# Reshaping an antibody against a phage tail collar domain

The surface this antibody covers on a bacterial phage tail collar domain-containing protein is a patchwork of loops, short strands and helical turns. It includes a pair of neighboring lysines, an aspartate near an arginine, and several aromatic and aliphatic side chains.

Target sequence: MMVIDEDLEILLGAIYLFPYPFVPKKWLICDGRSLPTAQYEPLFSLLGNTYGGDGKTTFALPNLIGAEPHPNMKYCIAYSGIFPQRP

Starting antibody Fv: VH: QVKLQQSGAEFVKAGASVKLSCKTSGYDFDLQIMHWVKQSPGQGLEWIGEIQAEYSYANYNQKFKGKATLTVDKSSSTAYMHLNSLTSEDSAVYYCTSQVGYSISWGQGTTVTVSS VL: DIELTQSPLSLPVSLGDQASISCTSSQSLLSRFGETDLHWYLQKPGQSPKLLIYTVSKRASGVPDRFSGSGSGTDFTLKISRVEAADLGIYFCSQDSYRPVTFGGGTKLEIK

The predicted pose of the binder on its target:
């Protein structure tokens, strides 16, 4: 009795909690760091400068450092993925 | 854009080791994923491996495990590749690349020539 | 390992011609991110490869719009609408969706 699993899809800008000693491909730690807009254009289109940056050449990630339930875990945001549908 | 400056050409004897360097500038080194690529004379490109600079986490092409070791030095924004037990088959141009998001930049290459 | 097969191996052209280069993957490059990390590079003699197209169809910074990429799944194409002398060299496709990263064997774009 096996149900065919649907493919797991990653939404652009999704935030997951990871327990790994590395950051998976296509993810960044939510540490509030500044990113160049040109190299992360899809993520910038969703976040704008909501979490900082000048909103032209730079923008910032959410800062979730210290909110983790365990010190070895990291909140990470996907900079690639399926665009979330707006209501 | 990240700028990459690779170390100079190496002329070494078979059985020796070499450590190649790739100094980066232009962006935060911790955002970079450094890749290394081999190009043999008259042949295509082979991916050796990658290292995530922030965590010094390396992932290797199985063909190069035991041959290559990737490291980084955050204080100098430099990636390194150590090649051991060199043979004539290791004579090639070795490139480093930096990946930041959707941007990929290549260094100028380092020629390694292994003599018997 | 995912194999990338390029065709043709050599593509002689006259300046001003349209050129088309194929890259076929041994398996689908579609990922759970909804993206395909299929890239195109140009390597001129004595130089390192330079990124032209990333994620199938997006032009890298400074790349003229006469370069276009298309395809999905396993079949991908690079087109040059009007070949210029600066476009001559060896073109490689590369996939970065799965490890190990792999490269096509190359296509030499050269004058007839």
């Amino acid at each position: 009795m096996m149900v065919i699993d649907e493919d797991l899809e990653i939404l652009l800008g999704a935030i997951y909690l990871f327990p790994y000693p590395f950051v998976p491909k296509k993810w960044l730690i939510c540490d509030g760091r500044s990113l160049p807009t040109a190299q992360y254009e899809p993520l910038f289109s969703l976040l704008g400068n909501t979490y900082g940056g000048d909103g032209k050449t730079t923008f910032a990630l959410p800062n979730l450092i210290g909110a983790e339930p365990h010190p070895n875990m990291k909140y990470c945001i996907a900079y690639s993925g399926i665009f979330p549908q707006r209501p | 854009q990240v700028k990459l400056q690779q170390s100079g050409a190496e002329f070494v004897k078979a059985g020796a080791s070499v450590k190649l360097s790739c100094k980066t500038s232009g962006y935060d080194f911790d955002l970079q994923i450094m890749h290394w690529v081999k190009q043999s004379p008259g042949q295509g490109l082979e991916w050796i491996g990658e290292i995530q600079a922030e965590y010094s986490y390396a992932n290797y092409n199985q063909k190069f495990k035991g041959k290559a070791t990737l490291t980084v030095d955050k204080s100098s924004s430099t990636a390194y590749m150590h090649l051991n037990s060199l043979t004539s088959e290791d004579s090639a141009v070795y490139y480093c690349t930096s990946q930041v998001g959707y941007s990929i930049s290549w260094g100028q290459g380092t020629t390694v020539t292994v003599s018997s | 390992d995912i194999e990338l097969t390029q065709s043709p191996l050599s593509l002689p052209v006259s300046l001003g011609d349209q050129a088309s280069i194929s890259c076929t993957s041994s398996q689908s490059l579609l990922s759970r991110f909804g993206e395909t990390d299929l890239h195109w590079y140009l390597q001129k003699p004595g130089q390192s490869p330079k990124l032209l197209i990333y994620t199938v169809s997006k032009r890298a910074s400074g790349v003229p719009d006469r370069f276009s990429g298309s395809g999905s799944g396993t079949d991908f194409t690079l087109k040059i609408s009007r070949v210029e002398a600066a476009d001559l060299g060896i073109y490689f496709c590369s996939q970065d969706s799965y490890r190990p990263v792999t490269f096509g064997g190359g296509t030499k774009l050269e004058i007839k």

All structures and binding outcomes here came from computation, and none was measured. H: and L: mark the antibody's heavy and light chains, each numbered sequentially, and residues without a prefix belong to the target. Each candidate was compared with its parent, the best design up to that point.

## L:F33→K + L:R99→D

This pair was predicted to destabilize the complex. In CDR-L1, L:F33 had rested against I10, K26, W27, S80 and G81, whereas lysine lay against E6. In CDR-L3, L:D99 turned a like-charge encounter with K25 into a salt bridge. However, the L:E35–K26 and L:D37–K25 salt bridges disappeared, as did the backbone hydrogen bond between L:R32 and I10. The disturbance to CDR-L1 probably outweighed the new charge pairing.

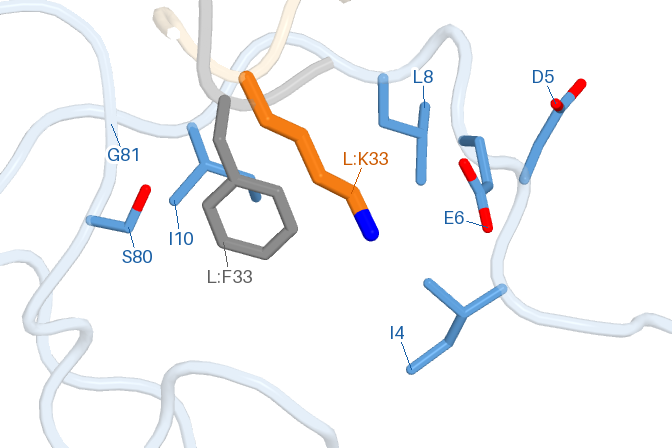
L:F33→K near E6, I10, S80 and G81, with the old side chain in gray, the new one in orange and target residues in blue. Throughout, dashed lines are the polar contacts of just the one model drawn; the text follows the consensus of the predictions, so the two can differ.

## L:F33→P

Proline was computed to be unfavorable. It only grazed E9 and I82, and the L:R32–I10 backbone bond was lost. Its small, backbone-constraining ring seemed a poor substitute for an aromatic side chain.

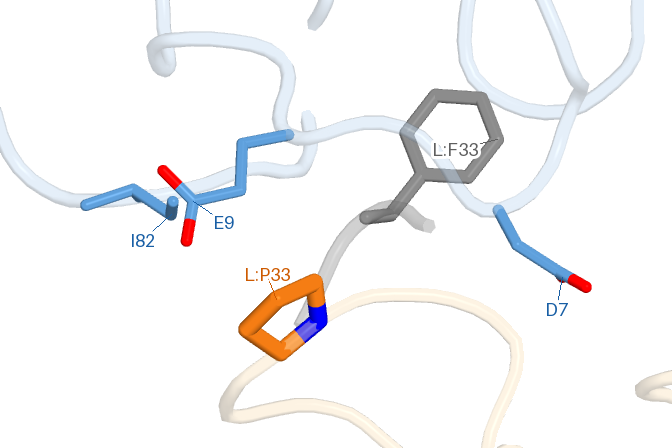
L:F33→P near D7, E9 and I82, with the old binder superimposed on the new pose.

## L:F33→W

Tryptophan was predicted to destabilize the complex. It kept contact with I10 and W27 but gave up K26, S80 and G81, and the L:R32–I10 bond broke again. Aromatic character was apparently insufficient, perhaps because the larger ring fitted poorly.

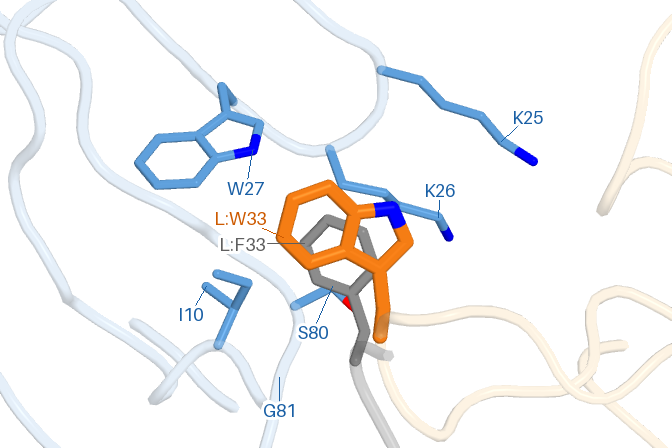
L:F33→W beside I10, K26, W27 and S80.

## H:Y55→V + H:Y57→W + L:F33→H

Together, these replacements were predicted to stabilize the complex, and the candidate became the parent. L:H33 retained most of phenylalanine's contacts and added a hydrogen bond to the S80 backbone, as a compact, polar ring can. In CDR-H2, H:W57 covered P21 as well as the F22 that tyrosine had touched. H:V55 exchanged tyrosine's packing against V23 and I29 for glancing contacts. The histidine bond and broader tryptophan surface were plausible contributors, but neither was tested alone.

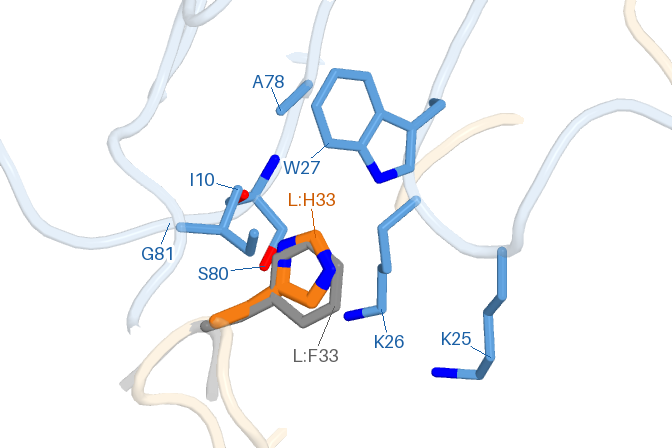
L:F33→H among I10, K26, W27 and S80.

## H:W57→R + L:R99→M

The computed effect was unfavorable. H:R57 still lay against P21 and F22 and hydrogen-bonded to the P21 backbone. L:M99 let go of K25, although L:D96 gained a salt bridge there. The contacts gave no clear explanation, though arginine may cover a nonpolar patch less well than tryptophan.

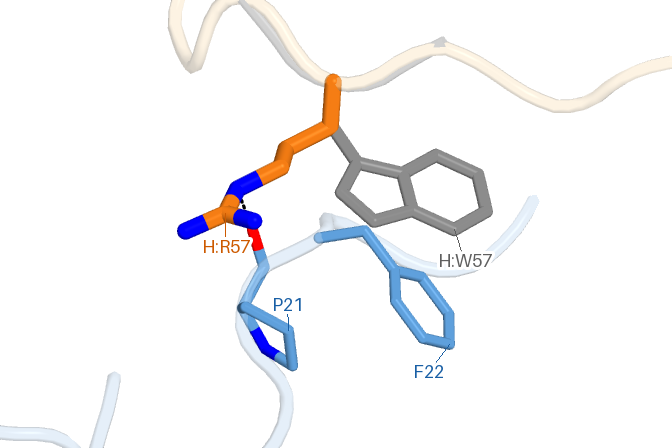
H:W57→R beside P21 and F22.

## H:L31→F + H:S103→K + L:E35→S

This combination was predicted to destabilize the complex strongly. H:F31 in CDR-H1 kept leucine's contacts with R33 and L35, and H:K103 in CDR-H3 stayed against Q39. The short, neutral L:S35 lost glutamate's salt bridge to K26 and hydrogen bond to S80. The backbone bond between H:Y102 and Q39 also vanished. These polar losses likely mattered, although no single replacement could be blamed.

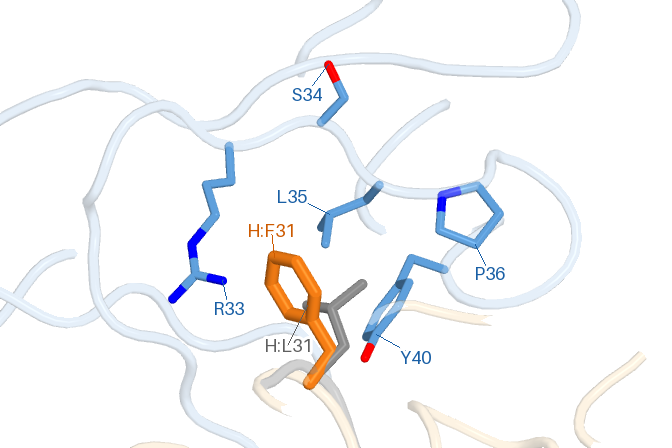
H:L31→F near R33, L35 and P36.

## H:Q52→V + H:V55→F + L:D96→Q

These replacements were computed to be highly unfavorable, and the antibody could not be placed reliably. In the parent, H:Q52 hydrogen-bonded to the V23 backbone, L:D96 made a backbone hydrogen bond to K25, and H:V55 lightly brushed its surroundings. Valine cannot supply glutamine's side-chain bond, and phenylalanine adds bulk, but without a dependable pose these remained possible causes only.

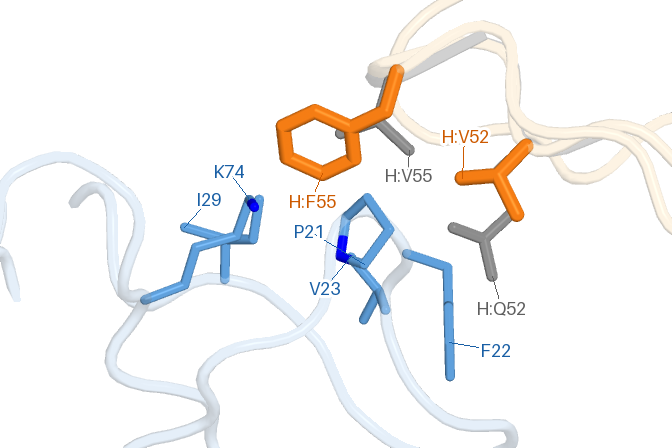
H:Q52→V + H:V55→F near F22, V23 and I29, with the variant superimposed on the parent's pose.

## L:D37→M

On its own, methionine was predicted to destabilize the complex greatly, leaving no trustworthy pose. L:D37 in CDR-L1 had formed salt bridges with K25 and K26. Removing the carboxylate that paired with these lysines probably took away a central anchor.

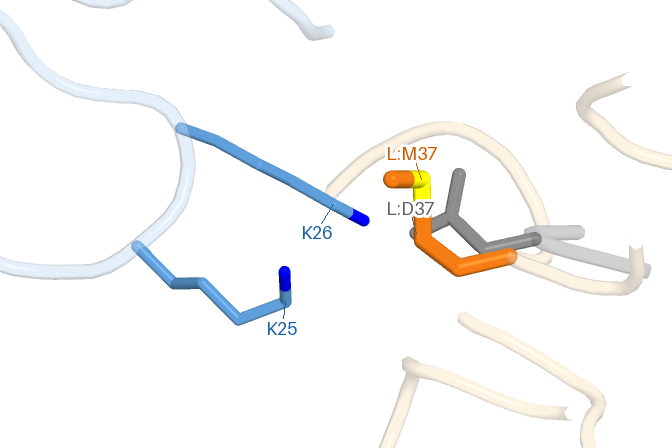
L:D37→M beside K25 and K26.

## H:Y27→R + L:R32→Y + L:D96→N

The prediction for this candidate was unfavorable. H:R27 in CDR-H1 kept P36 but lost tyrosine's packing and hydrogen bond with Q39. L:Y32 merely skimmed E9 and I10, giving up arginine's contact with E6 and its backbone bond to I10. L:N96 preserved the backbone bond to K25, so the other replacements were the likelier causes.

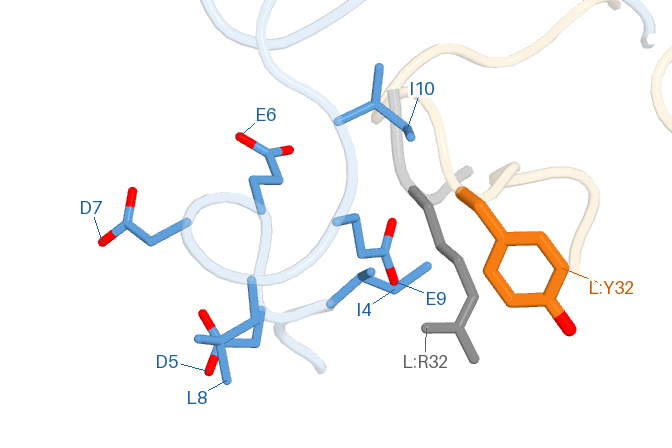
L:R32→Y near E6, E9 and I10.

## H:V100→I

Isoleucine left predicted stability essentially unchanged, and the parent was retained. Like valine, it sat against Q39 and Y40. This CDR-H3 position seemed to accommodate an extra carbon without benefiting from it.

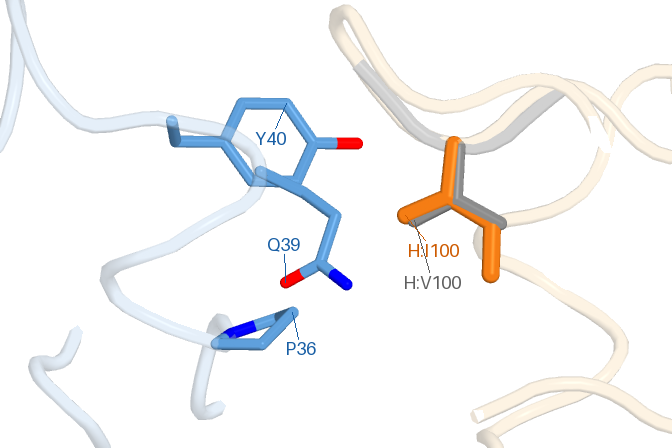
H:V100→I beside P36, Q39 and Y40.

## H:W57→L + L:R32→H + L:G34→I

A large destabilization was predicted for this set. H:L57 still touched P21 and F22, but CDR-L1 fared badly. L:H32 moved to D7 and lost the I10 backbone bond, while L:I34 made no lasting contact where glycine had grazed I82. The neighboring L:H33 lost K26, W27 and its bond to S80. Replacing a flexible glycine with a branched residue may have distorted the loop.

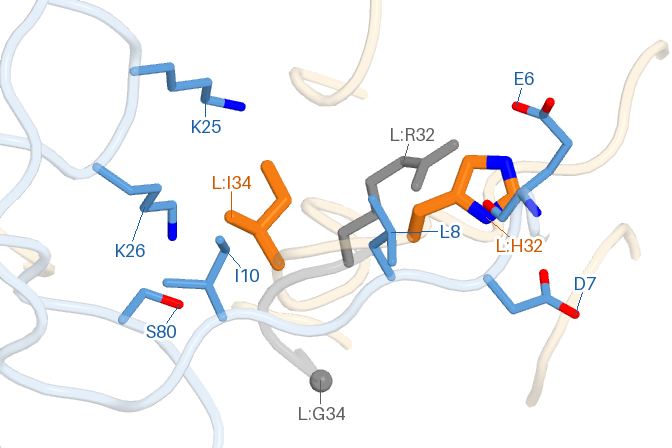
L:R32→H + L:G34→I near D7, I10, K26 and S80.

## H:E54→D + L:G34→Y + L:D37→E

This candidate was computed to be very unfavorable. H:D54 in CDR-H2 kept the R33 salt bridge while avoiding glutamate's close approach to D31. L:E37 still paired with K25 and K26, and L:Y34 gained contact with K26. Yet L:H33 shifted from I10 and K26 toward L8, and the L:R32–I10 bond disappeared. Conserving charge was apparently not enough when CDR-L1 was displaced, whether by losing glycine or by lengthening the acid.

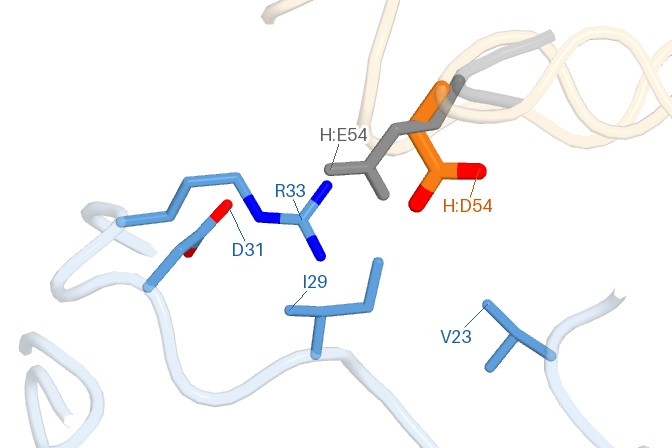
H:E54→D near I29, D31 and R33.

## H:Y102→F + L:H33→R

These replacements were predicted to destabilize the complex. H:F102 in CDR-H3 retained the Q39 backbone bond and contacts with P42 and Y79, but lacked the hydroxyl that had bonded to S80. L:R33 kept only I10 among histidine's partners, and the L:R32–I10 bond was lost. Either replacement could have contributed, since each removed a hydrogen bond to S80.

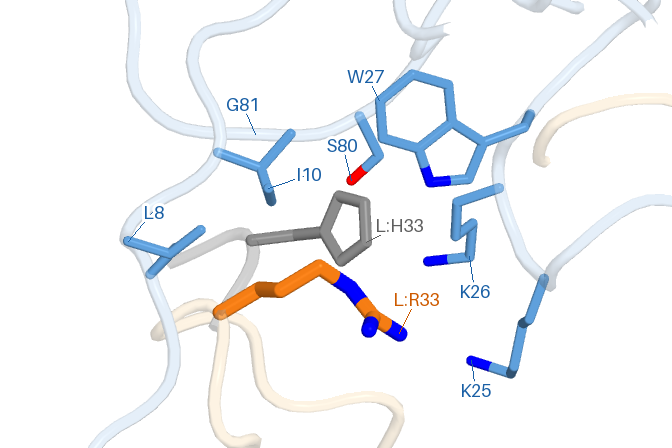
L:H33→R near I10, K26, W27 and S80.

## L:R99→Q

Glutamine was computed to be about neutral and was not carried forward. It gave up arginine's contact with K25, while L:D96 gained a salt bridge to that lysine. The effects may have balanced, or this position may contribute little.

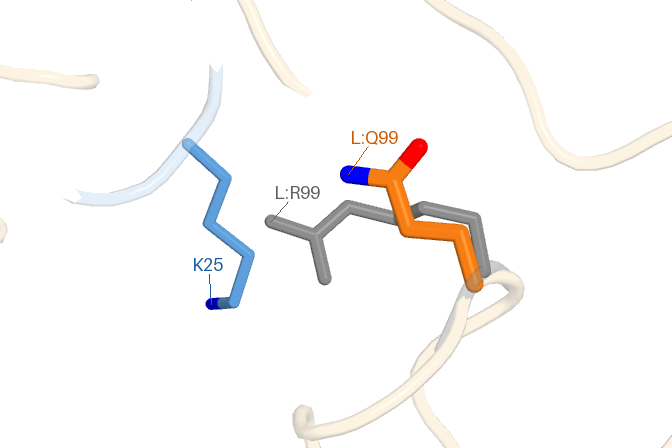
L:R99→Q near K25.

## H:Y27→L

Leucine was predicted to stabilize the complex, making this candidate the parent. It kept tyrosine's packing against P36 and Q39 but lost the hydrogen bond to Q39, and H:S103 also lost contact there. The contacts did not explain the gain, though they suggested that the tyrosine hydroxyl was dispensable.

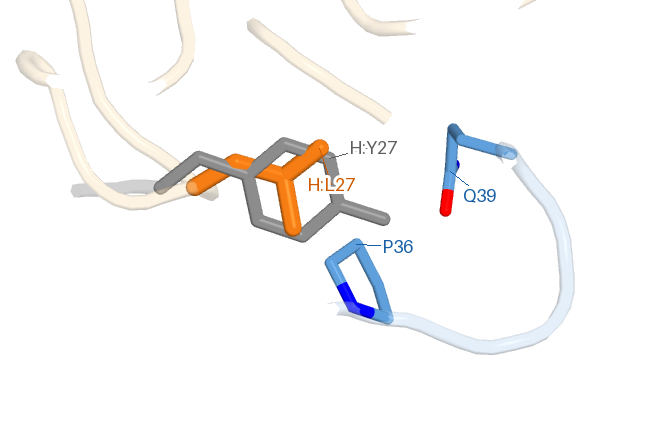
H:Y27→L beside P36 and Q39.

## H:E54→R + L:S97→N

This pair was computed to be favorable and was carried forward. H:E54 had paired with R33 while sitting near the like-charged D31. Arginine reversed that arrangement, bridging to D31 and lying against I29 at the price of approaching R33. Meanwhile, H:D28 gained a salt bridge with R33, and H:D30 settled against it. L:N97 in CDR-L3 lost serine's faint touch on K25. The heavy-chain rearrangement was the likelier source of the gain, although the replacements were not separated.

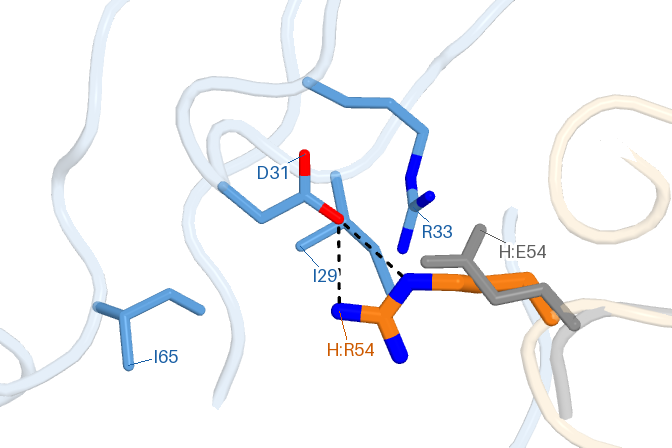
H:E54→R among I29, D31 and R33.

## H:V100→Y + H:S103→Q + L:D37→N

The computed outcome was strongly unfavorable, with no reliable pose. In the parent, H:V100 and H:S103 lay against Q39, with the valine also touching Y40, and larger side chains may have crowded that area. Asparagine also removed the charge that paired L:D37 with K25 and K26, echoing the methionine result.

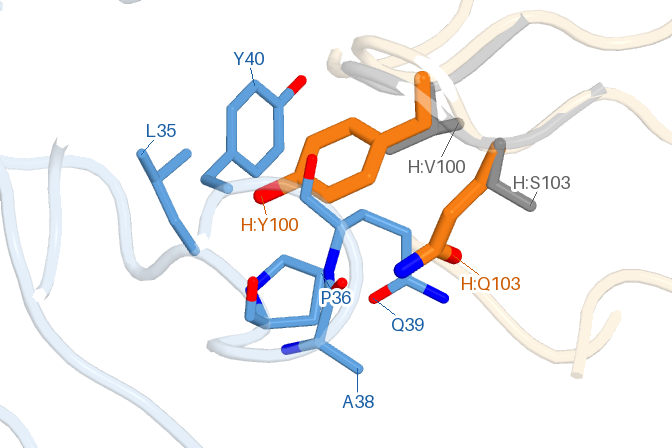
H:V100→Y + H:S103→Q near P36, Q39 and Y40, with the variant superimposed on the parent's pose.

## The resulting design

The best design carried H:Y27→L + H:E54→R + H:Y55→V + H:Y57→W + L:F33→H + L:S97→N. It was predicted to form a far more stable complex than the starting antibody, with a confidently modelled interface.

Final sequence: VH: QVKLQQSGAEFVKAGASVKLSCKTSGLDFDLQIMHWVKQSPGQGLEWIGEIQARVSWANYNQKFKGKATLTVDKSSSTAYMHLNSLTSEDSAVYYCTSQVGYSISWGQGTTVTVSS VL: DIELTQSPLSLPVSLGDQASISCTSSQSLLSRHGETDLHWYLQKPGQSPKLLIYTVSKRASGVPDRFSGSGSGTDFTLKISRVEAADLGIYFCSQDNYRPVTFGGGTKLEIK

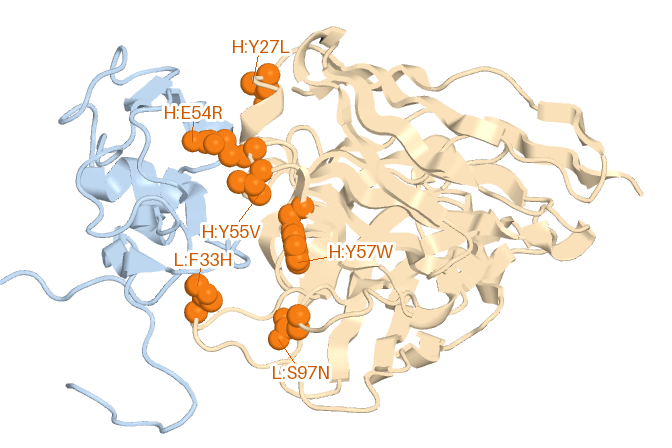
The whole final complex, with the target in pale blue, the binder in pale orange and side chains that differ from the start as orange spheres.

## What this target wants

The predictions favored acidic side chains facing K25 and K26, most clearly L:D37, supported by L:E35. Beside them, they favored a single aromatic ring at L:33, with histidine able to bond to S80, and a loop that preserved the L:R32–I10 backbone bond.

On the heavy chain, the favored design placed H:R54 against D31, H:D28 and H:D30 against R33, and the broad H:W57 ring over P21 and F22. It retained H:Q52's bond to V23 and H:Y102's bonds to Q39 and S80. Modest aliphatic side chains suited H:27 and H:100.

The clearest things to avoid were methionine at L:37 and proline or tryptophan at L:33. With less certainty, because they came in combinations, the predictions also argued against other neutral replacements at L:35 or L:37, long positive side chains at L:33, and bulk in place of L:G34.